Mutating a minibinder against lactoylglutathione lyase

The target is lactoylglutathione lyase: MINKIHKIGIVTDNIEDAVDFYTQKLGLKVTERFSNEGDEDYVFLDAGGIILELMPQRTMGVAPGVHHISFKVDNLGIATQRLREQGVSITKEPIDVGGDTGISLSFFEGPNNLNLQLYSREERTT

The starting minibinder is: ETRNRTIRVEATPLDDDPDDDDAEQLLTITVTDDDTGEVLSTTEVIVTKRDANAYIPLPESESDAVQEVVYDEDEDRFKVVPF

In silico complex, binder last:
């Protein structure tokens, strides 16, 4: 069911200090940035094929730390239903993001109330 | 190579009562490439402060980043956060 870890989201109280740490001390590369106009950046780094997403505390409004872990699956609906049948708490039902992206997401709660996500992308045919 | 993008959320009231959390607002969400100034996408959605559940995929994102629209009561604005 789970193919790999897709992404780990980390809330930090200082985005640029965190970026300096991951790039200069760990040698990771920044791949993407974006922001709400006037706000601090969200920063994405490549960690051996896994995405680290740095998220600004001021925008997120939550305590710094690991915010969520995203797991890639082949079929989001099937994977979410299997978790539900096993008694896992589904905190956000499957959402097809739309816009012809093929991206679907759902959230579930792990041990100790960990915020976990299922992610899938339907590949586009050419 | 780093791709920088800025998201602008502009709200246009559709109802006359600005304090009503159930009043409909038209959000115009624009994603701009910071390097070129090109508008990469424009999305229009109707939300309320009470029910702002709209999801905006980041155009051409290598991370398949998706943003959720939320209302920030302290700043009195709609904004996007990672989903």
């Amino acid at each position: 069911m789970i193919n790999k870890i897709h992404k780990i989201g980390i809330v930090t109280d200082n985005i640029e200090d965190a970026v300096d740490f991951y790039t200069q001390k760990l040698g990771l590369k920044v791949t993407e940035r974006f922001s709400n106009e006037g706000d601090e950046d969200y920063v994405f780094l490549d960690a051996g094929g896994i995405i680290l997403e740095l998220m600004p505390q001021r925008t997120m409004g939550v305590a710094p730390g690991v915010h969520h872990i995203s797991f890639k699956v082949d079929n989001l609906g099937i994977a979410t239903q299997r978790l539900r049948e096993q008694g896992v708490s589904i905190t956000k039902e499957p959402i097809d993001v739309g816009g012809d992206t093929g991206i679907s997401l759902s959230f579930f709660e792990g041990p100790n109330n960990l915020n976990l996500q299922l992610y899938s992308r339907e590949e586009r045919t050419t | 190579e780093t791709r920088n993008r800025t998201i602008r959320v502009e709200a246009t009231p559709l109802d006359d009562d600005p304090d009503d959390d159930d009043a409909e607002q038209l959000l115009t969400i624009t994603v701009t490439d910071d390097d070129t100034g090109e508008v990469l996408s424009t999305t229009e959605v109707i939300v309320t402060k009470r029910d702002a559940n709209a999801y905006i995929p980041l155009p051409e994102s290598e991370s398949d980043a998706v943003q959720e629209v939320v209302y920030d009561e302290d700043e009195d604005r709609f904004k996007v956060v990672p989903f």

All structures and binding changes described here are a computational model's predictions, not measurements.

The first mutant changes binder Ser61 to Glu and Val66 to Gln, and predicted affinity holds about level. Glu61 gives up the serine's hydrogen bond to target Glu32, while Gln66 rests against the same target residues as the valine: Val97, Ile103 and Leu105. Glutamine's methylene groups may be enough to cover this greasy patch. The starting design remains the incumbent, the best design so far and the parent of each new mutant.

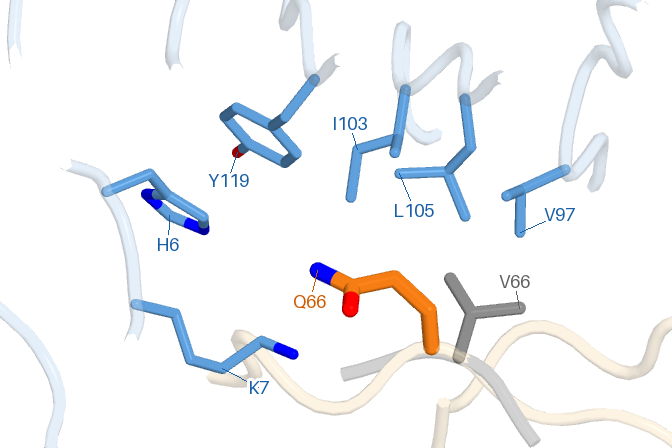
Binder Val66 to Gln, with the old side chain in gray, the new one in orange, and target residues including Val97, Ile103 and Leu105 in blue. These views use one predicted model apiece and draw its polar contacts as dashes; the text counts only contacts that most of the models share.

Changing binder Thr2 to Ile and Asn4 to Asp is predicted to be harmless. Ile2 still touches target Val30 and Arg33 but loses the hydrogen bond to the Val30 backbone. Asp4 drops the asparagine's contact with target Arg33 and sits near the like-charged target Asp41. These positions seem tolerant, but with no gain, neither mutation is kept.

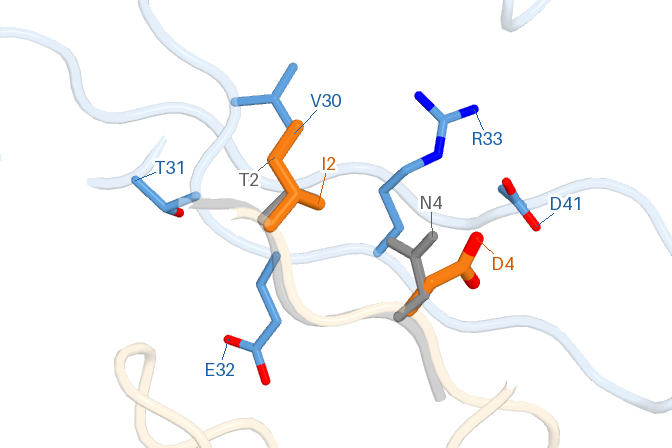
Binder Thr2 to Ile and Asn4 to Asp, with target Val30, Glu32, Arg33 and Asp41.

The mutant with binder Tyr55 to Arg and Asp64 to Asn comes out about even with the incumbent. Arg55 lies against target Ile95, as the tyrosine does. Asp64 touches target Ile103, hydrogen-bonds to Tyr119 and forms a salt bridge with Arg121, whereas Asn64 has no lasting partner. That network looks important, yet it appears dispensable in this pairing. The incumbent stays.

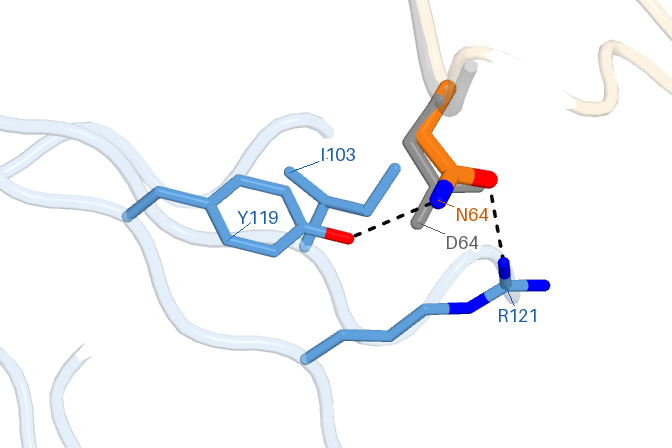
Binder Asp64 to Asn, with target Ile103, Tyr119 and Arg121.

The calculation is indifferent to binder Arg8 to His. The arginine's salt bridge with target Glu37 becomes a hydrogen bond, which suggests that a polar partner serves this loop residue about as well as a full positive charge. Arg8 is retained.

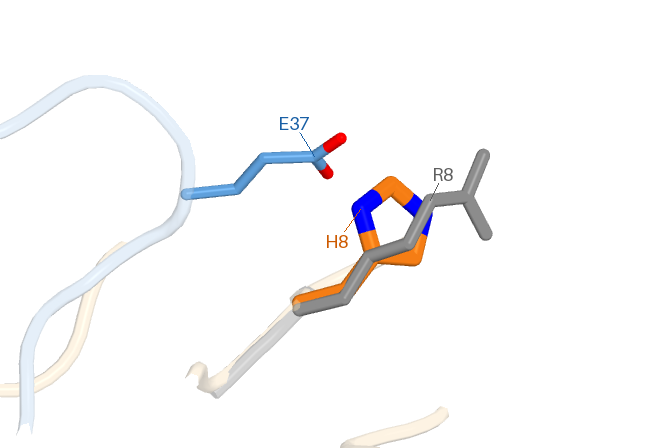
Binder Arg8 to His, beside target Glu37.

With binder Arg3 to His and Val80 to Glu, predicted affinity falls sharply. In the incumbent, Arg3 pairs backbone to backbone with target Thr31 and Arg33, and the Val80 backbone hydrogen-bonds to target Asn36. The model cannot place the mutant reliably, so there are no new contacts to interpret. Either side chain might disturb the strand that presents those backbone groups, and both are discarded.

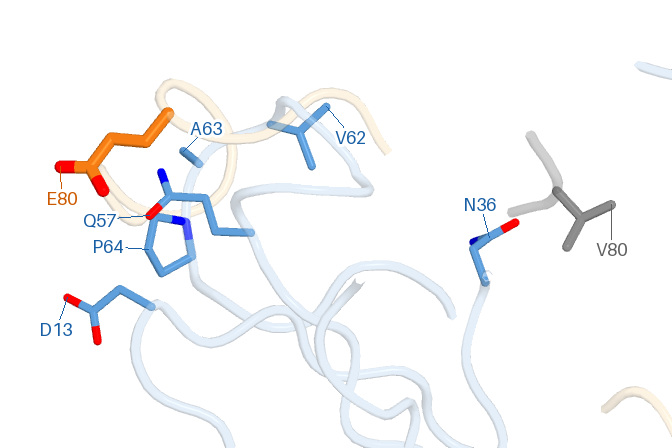
Binder Val80 to Glu, overlaid on the incumbent's pose, with target residues including Asn36, Gln57 and Val62.

Shortening binder Glu62 to Asp leaves the prediction essentially unchanged. Both residues hydrogen-bond to target Glu32 through their backbone, and both put a negative charge near it. The chemistry is much the same, and the incumbent stands.

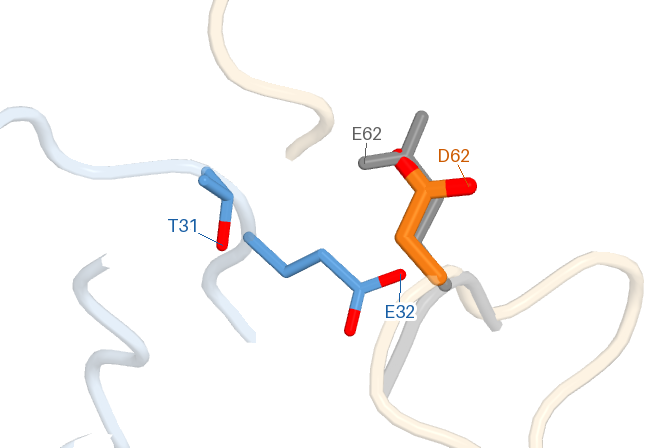
Binder Glu62 to Asp, with target Thr31 and Glu32.

Binder Ser63 to Asp together with Phe83 to Ile is favored by the calculation. Asp63 keeps the serine's contacts with target Phe44 and Ile51, loses a backbone hydrogen bond to target His6, and now bonds to target Thr31 and, through its backbone, Glu32, despite the like charge. The smaller Ile83 no longer reaches target Lys92 or Ile95 but stays on Leu105 and Phe107, and its backbone bonds to target Lys7 as well as Gln117.

The binder's Val80 backbone also gains a hydrogen bond to target Tyr42. Better-placed polar contacts may outweigh the loss of the ring, though neither mutation can be credited alone. Both go into the new incumbent.

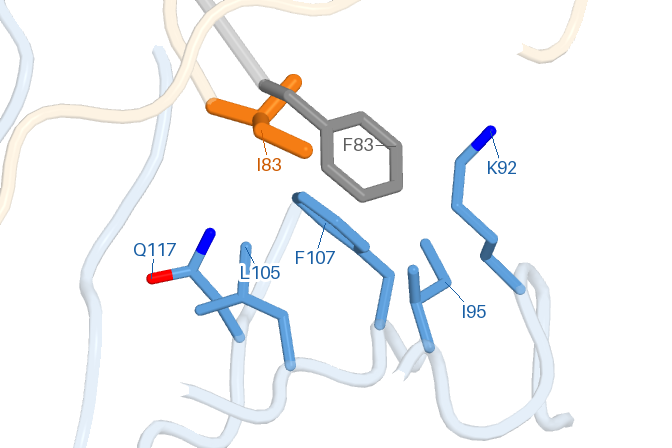
Binder Phe83 to Ile, with target Lys92, Ile95, Leu105, Phe107 and Gln117.

Changing binder Leu58 to Asp and Pro82 to Ile makes little difference to predicted affinity. Leu58 sits against target Phe34, which Asp58 only grazes. Pro82 touches target Tyr42, Glu53 and Met55, while Ile82 settles among the target's aromatic Phe34, Tyr42 and Phe44. A loss at one position could be masking a gain at the other, or both could be neutral. The pair is not adopted.

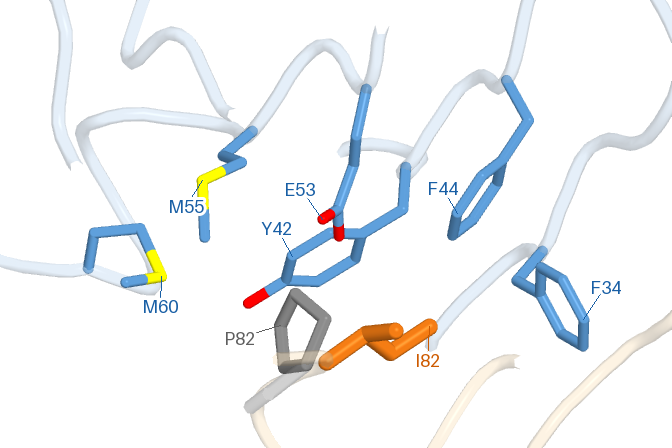
Binder Pro82 to Ile, with target Phe34, Tyr42, Phe44, Glu53 and Met55.

The mutant carrying binder Arg3 to Glu and Val66 to Leu comes out behind in the prediction. Glu3 preserves the backbone pairing with target Arg33. Leu66 keeps target Val97 but loses Ile103 and Leu105, and nearby binder Asp63 loses its hold on target Glu32. Leucine may have an awkward shape for a patch that accepts valine and flexible glutamine, although the charge reversal at binder position 3 could also contribute. Neither is kept.

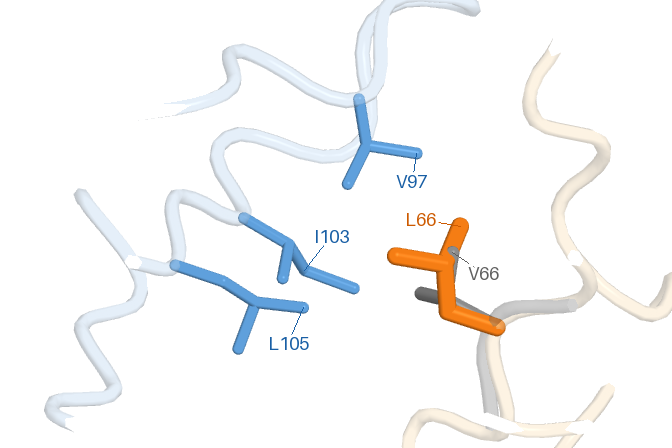
Binder Val66 to Leu, with target Val97, Ile103 and Leu105.

Pairing binder Ser61 to Glu with Glu68 to Phe is predicted to be harmless. Glu61 again forfeits the hydrogen bond to target Glu32, and Phe68 replaces a salt bridge to target Lys92 with a glancing touch. New backbone pairing between binder Arg3 and target Thr31 may offset these losses. The incumbent is unchanged.

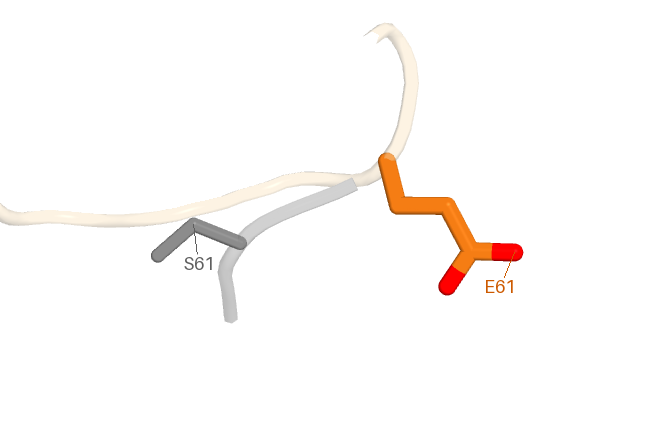
Binder Ser61 to Glu, with the earlier binder overlaid on the mutant's pose and no target residue near enough to draw.

Binder Ser61 to Asn, on its own, is disfavored by the calculation. The hydrogen bond to target Glu32 disappears, but that cannot be the whole explanation, because the Glu61 mutants lose it without penalty. Here binder Asp63 also loses its backbone bond to target Glu32, and binder Val80 its bond to target Tyr42. Asparagine may therefore unsettle how the loop sits. Ser61 stays.

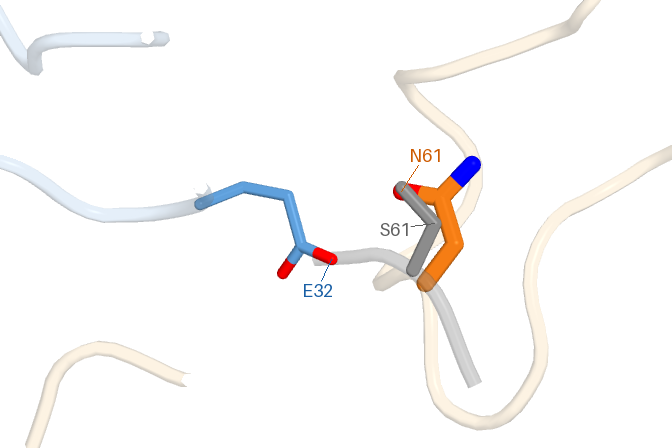
Binder Ser61 to Asn, beside target Glu32.

With binder Leu58 to Ile and Pro82 to Ile, predicted affinity rises. Ile58 maintains the contact with target Phe34, and Ile82 again meets target Phe34, Tyr42 and Phe44. The earlier mutant with Asp58 and Ile82 differs only at binder position 58 and merely draws level, so isoleucine outperforms aspartate there, plausibly because an aromatic face suits a hydrocarbon neighbor better than a carboxylate. How the gain over Leu58 and Pro82 divides between the two mutations is unresolved. Both join the incumbent.

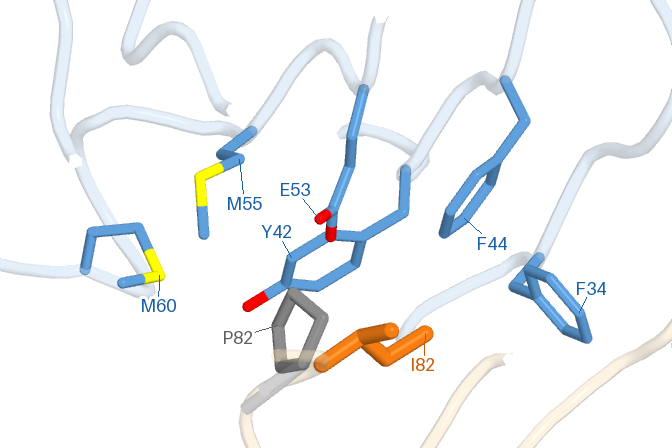
Binder Pro82 to Ile, among target residues including Phe34, Tyr42 and Phe44.

Binder Asn4 to Phe with Asp64 to Arg is predicted to be very harmful. Phe4 makes fuller contact with target Arg33 than the asparagine does. Arg64 still touches target Ile103, but it loses the hydrogen bond to target Tyr119 and puts a positive charge beside target Arg121, in place of a salt bridge. The backbones of binder Glu62 and Asp63 also let go of target Glu32.

Since neutral Asn64 is tolerated in an earlier mutant, repulsion or bulk is a likelier cause than the missing salt bridge, though Phe4 cannot be cleared. Both mutations are dropped.

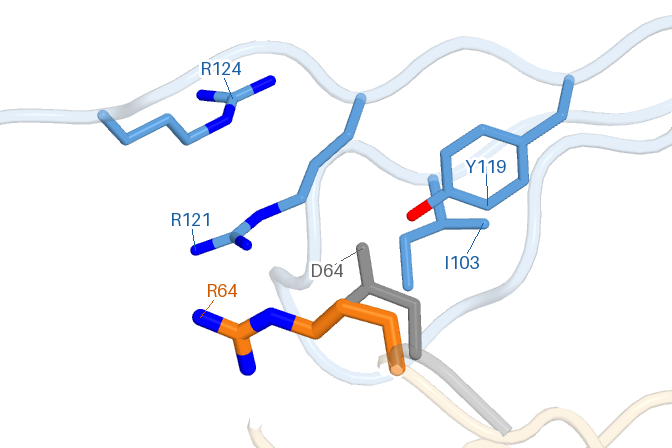
Binder Asp64 to Arg, with target Ile103, Tyr119, Arg121 and Arg124.

Changing binder Tyr55 to Gln and Pro57 to Ser puts the mutant far behind in the prediction. Gln55 still touches target Ile95. Ser57 keeps target Val97, loses Thr101 and adds a hydrogen bond to the target's Gly98 backbone. These modest changes do not explain so large a drop. Proline's rigidity may help position the loop that follows, where binder Asp63 loses its backbone bond to target Glu32. The incumbent holds.

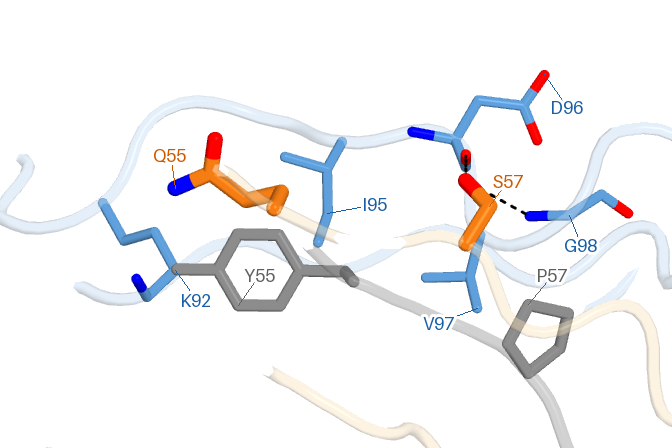
Binder Tyr55 to Gln and Pro57 to Ser, with the earlier binder overlaid on the mutant's pose, near target Ile95, Val97 and Gly98.

Binder Arg5 to Phe is predicted to be helpful. Both residues pair with the backbone of target Arg33 and Ser35 and touch target Phe34. The arginine forms a salt bridge with target Glu32, while the phenylalanine simply lies against that residue. This single mutation accounts for the gain, perhaps because a flat, rigid ring covers the strand's surface better than a flexible, charged chain. Phe5 is carried into the incumbent.

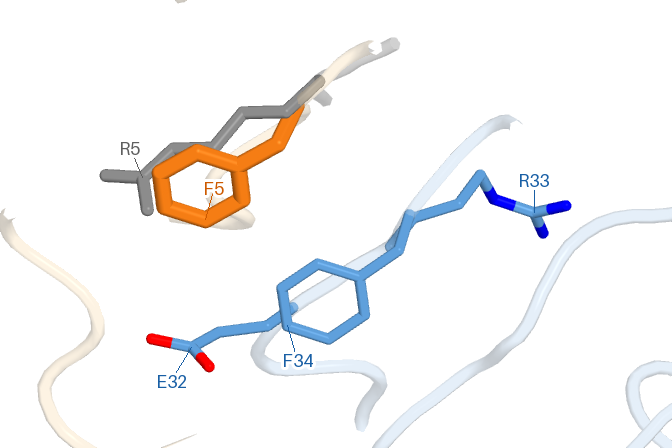
Binder Arg5 to Phe, with target Glu32, Arg33 and Phe34.

The combination of binder Phe5 to Ile and Ala65 to Val is strongly disfavored by the calculation. Ile5 retains the strand pairing and target Phe34 but no longer covers target Glu32. Val65 touches target Phe34 and Phe44, just as alanine does, while binder Glu62 and Asp63 each lose a contact with target Glu32. The missing ring, crowding by the larger valine, or both could be responsible. Phe5 and Ala65 remain.

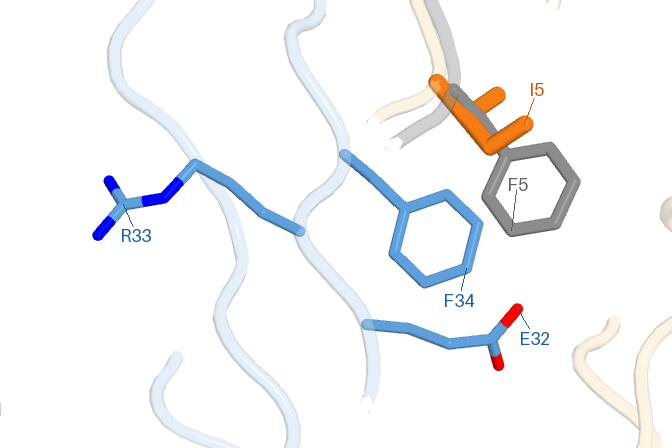
Binder Phe5 to Ile, with target Glu32, Arg33 and Phe34.

On changing binder Val80 to Thr, predicted affinity falls steeply. The backbone hydrogen bond to target Asn36 is lost, Thr80 only brushes target Asn36, Tyr42 and Thr59, and the binder moves on the target. Threonine is nearly valine's shape, with a hydroxyl in place of a methyl, so a nonpolar side chain may be needed to seat this strand. The mutation is not kept.

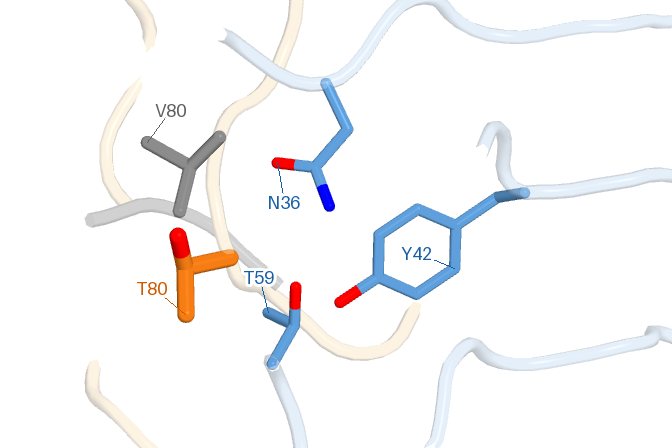
Binder Val80 to Thr, with target Asn36, Tyr42 and Thr59.

The best design overall carries Arg5 to Phe, Leu58 to Ile, Ser63 to Asp, Pro82 to Ile and Phe83 to Ile. It comes out far ahead of the starting design in the prediction, with a confidently modelled interface.

Its sequence is: ETRNFTIRVEATPLDDDPDDDDAEQLLTITVTDDDTGEVLSTTEVIVTKRDANAYIPIPESEDDAVQEVVYDEDEDRFKVVII

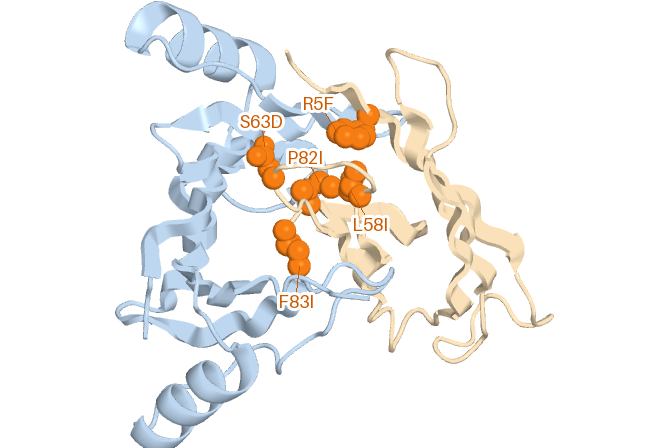
The whole final complex, with the target in pale blue, the binder in pale orange and the side chains that differ from the start as orange spheres.

Against this target, the predictions favor a binder that pairs its first strand with the backbone of target Thr31, Arg33 and Ser35, then covers the target's aromatic Phe34, Tyr42 and Phe44 with nonpolar side chains. Binder Phe5, Ile58, Ala65 and Ile82 supply that cover. They also favor binder Asp63, bonded to target Thr31, in combination with an aliphatic Ile83 that lies on target Leu105 and Phe107 and offers its backbone to target Lys7 and Gln117.

Individual salt bridges appear to matter less, since those at binder positions 8, 64 and 68 can be lost with little predicted cost. The clearest things to avoid in the binder are threonine in place of nonpolar Val80 and asparagine in place of small Ser61. On the less certain evidence of paired mutations, the predictions also favor keeping binder Arg3, a rigid Pro57, a small Ala65 and a compact Val66, and keeping positive charge at binder position 64 away from target Arg121.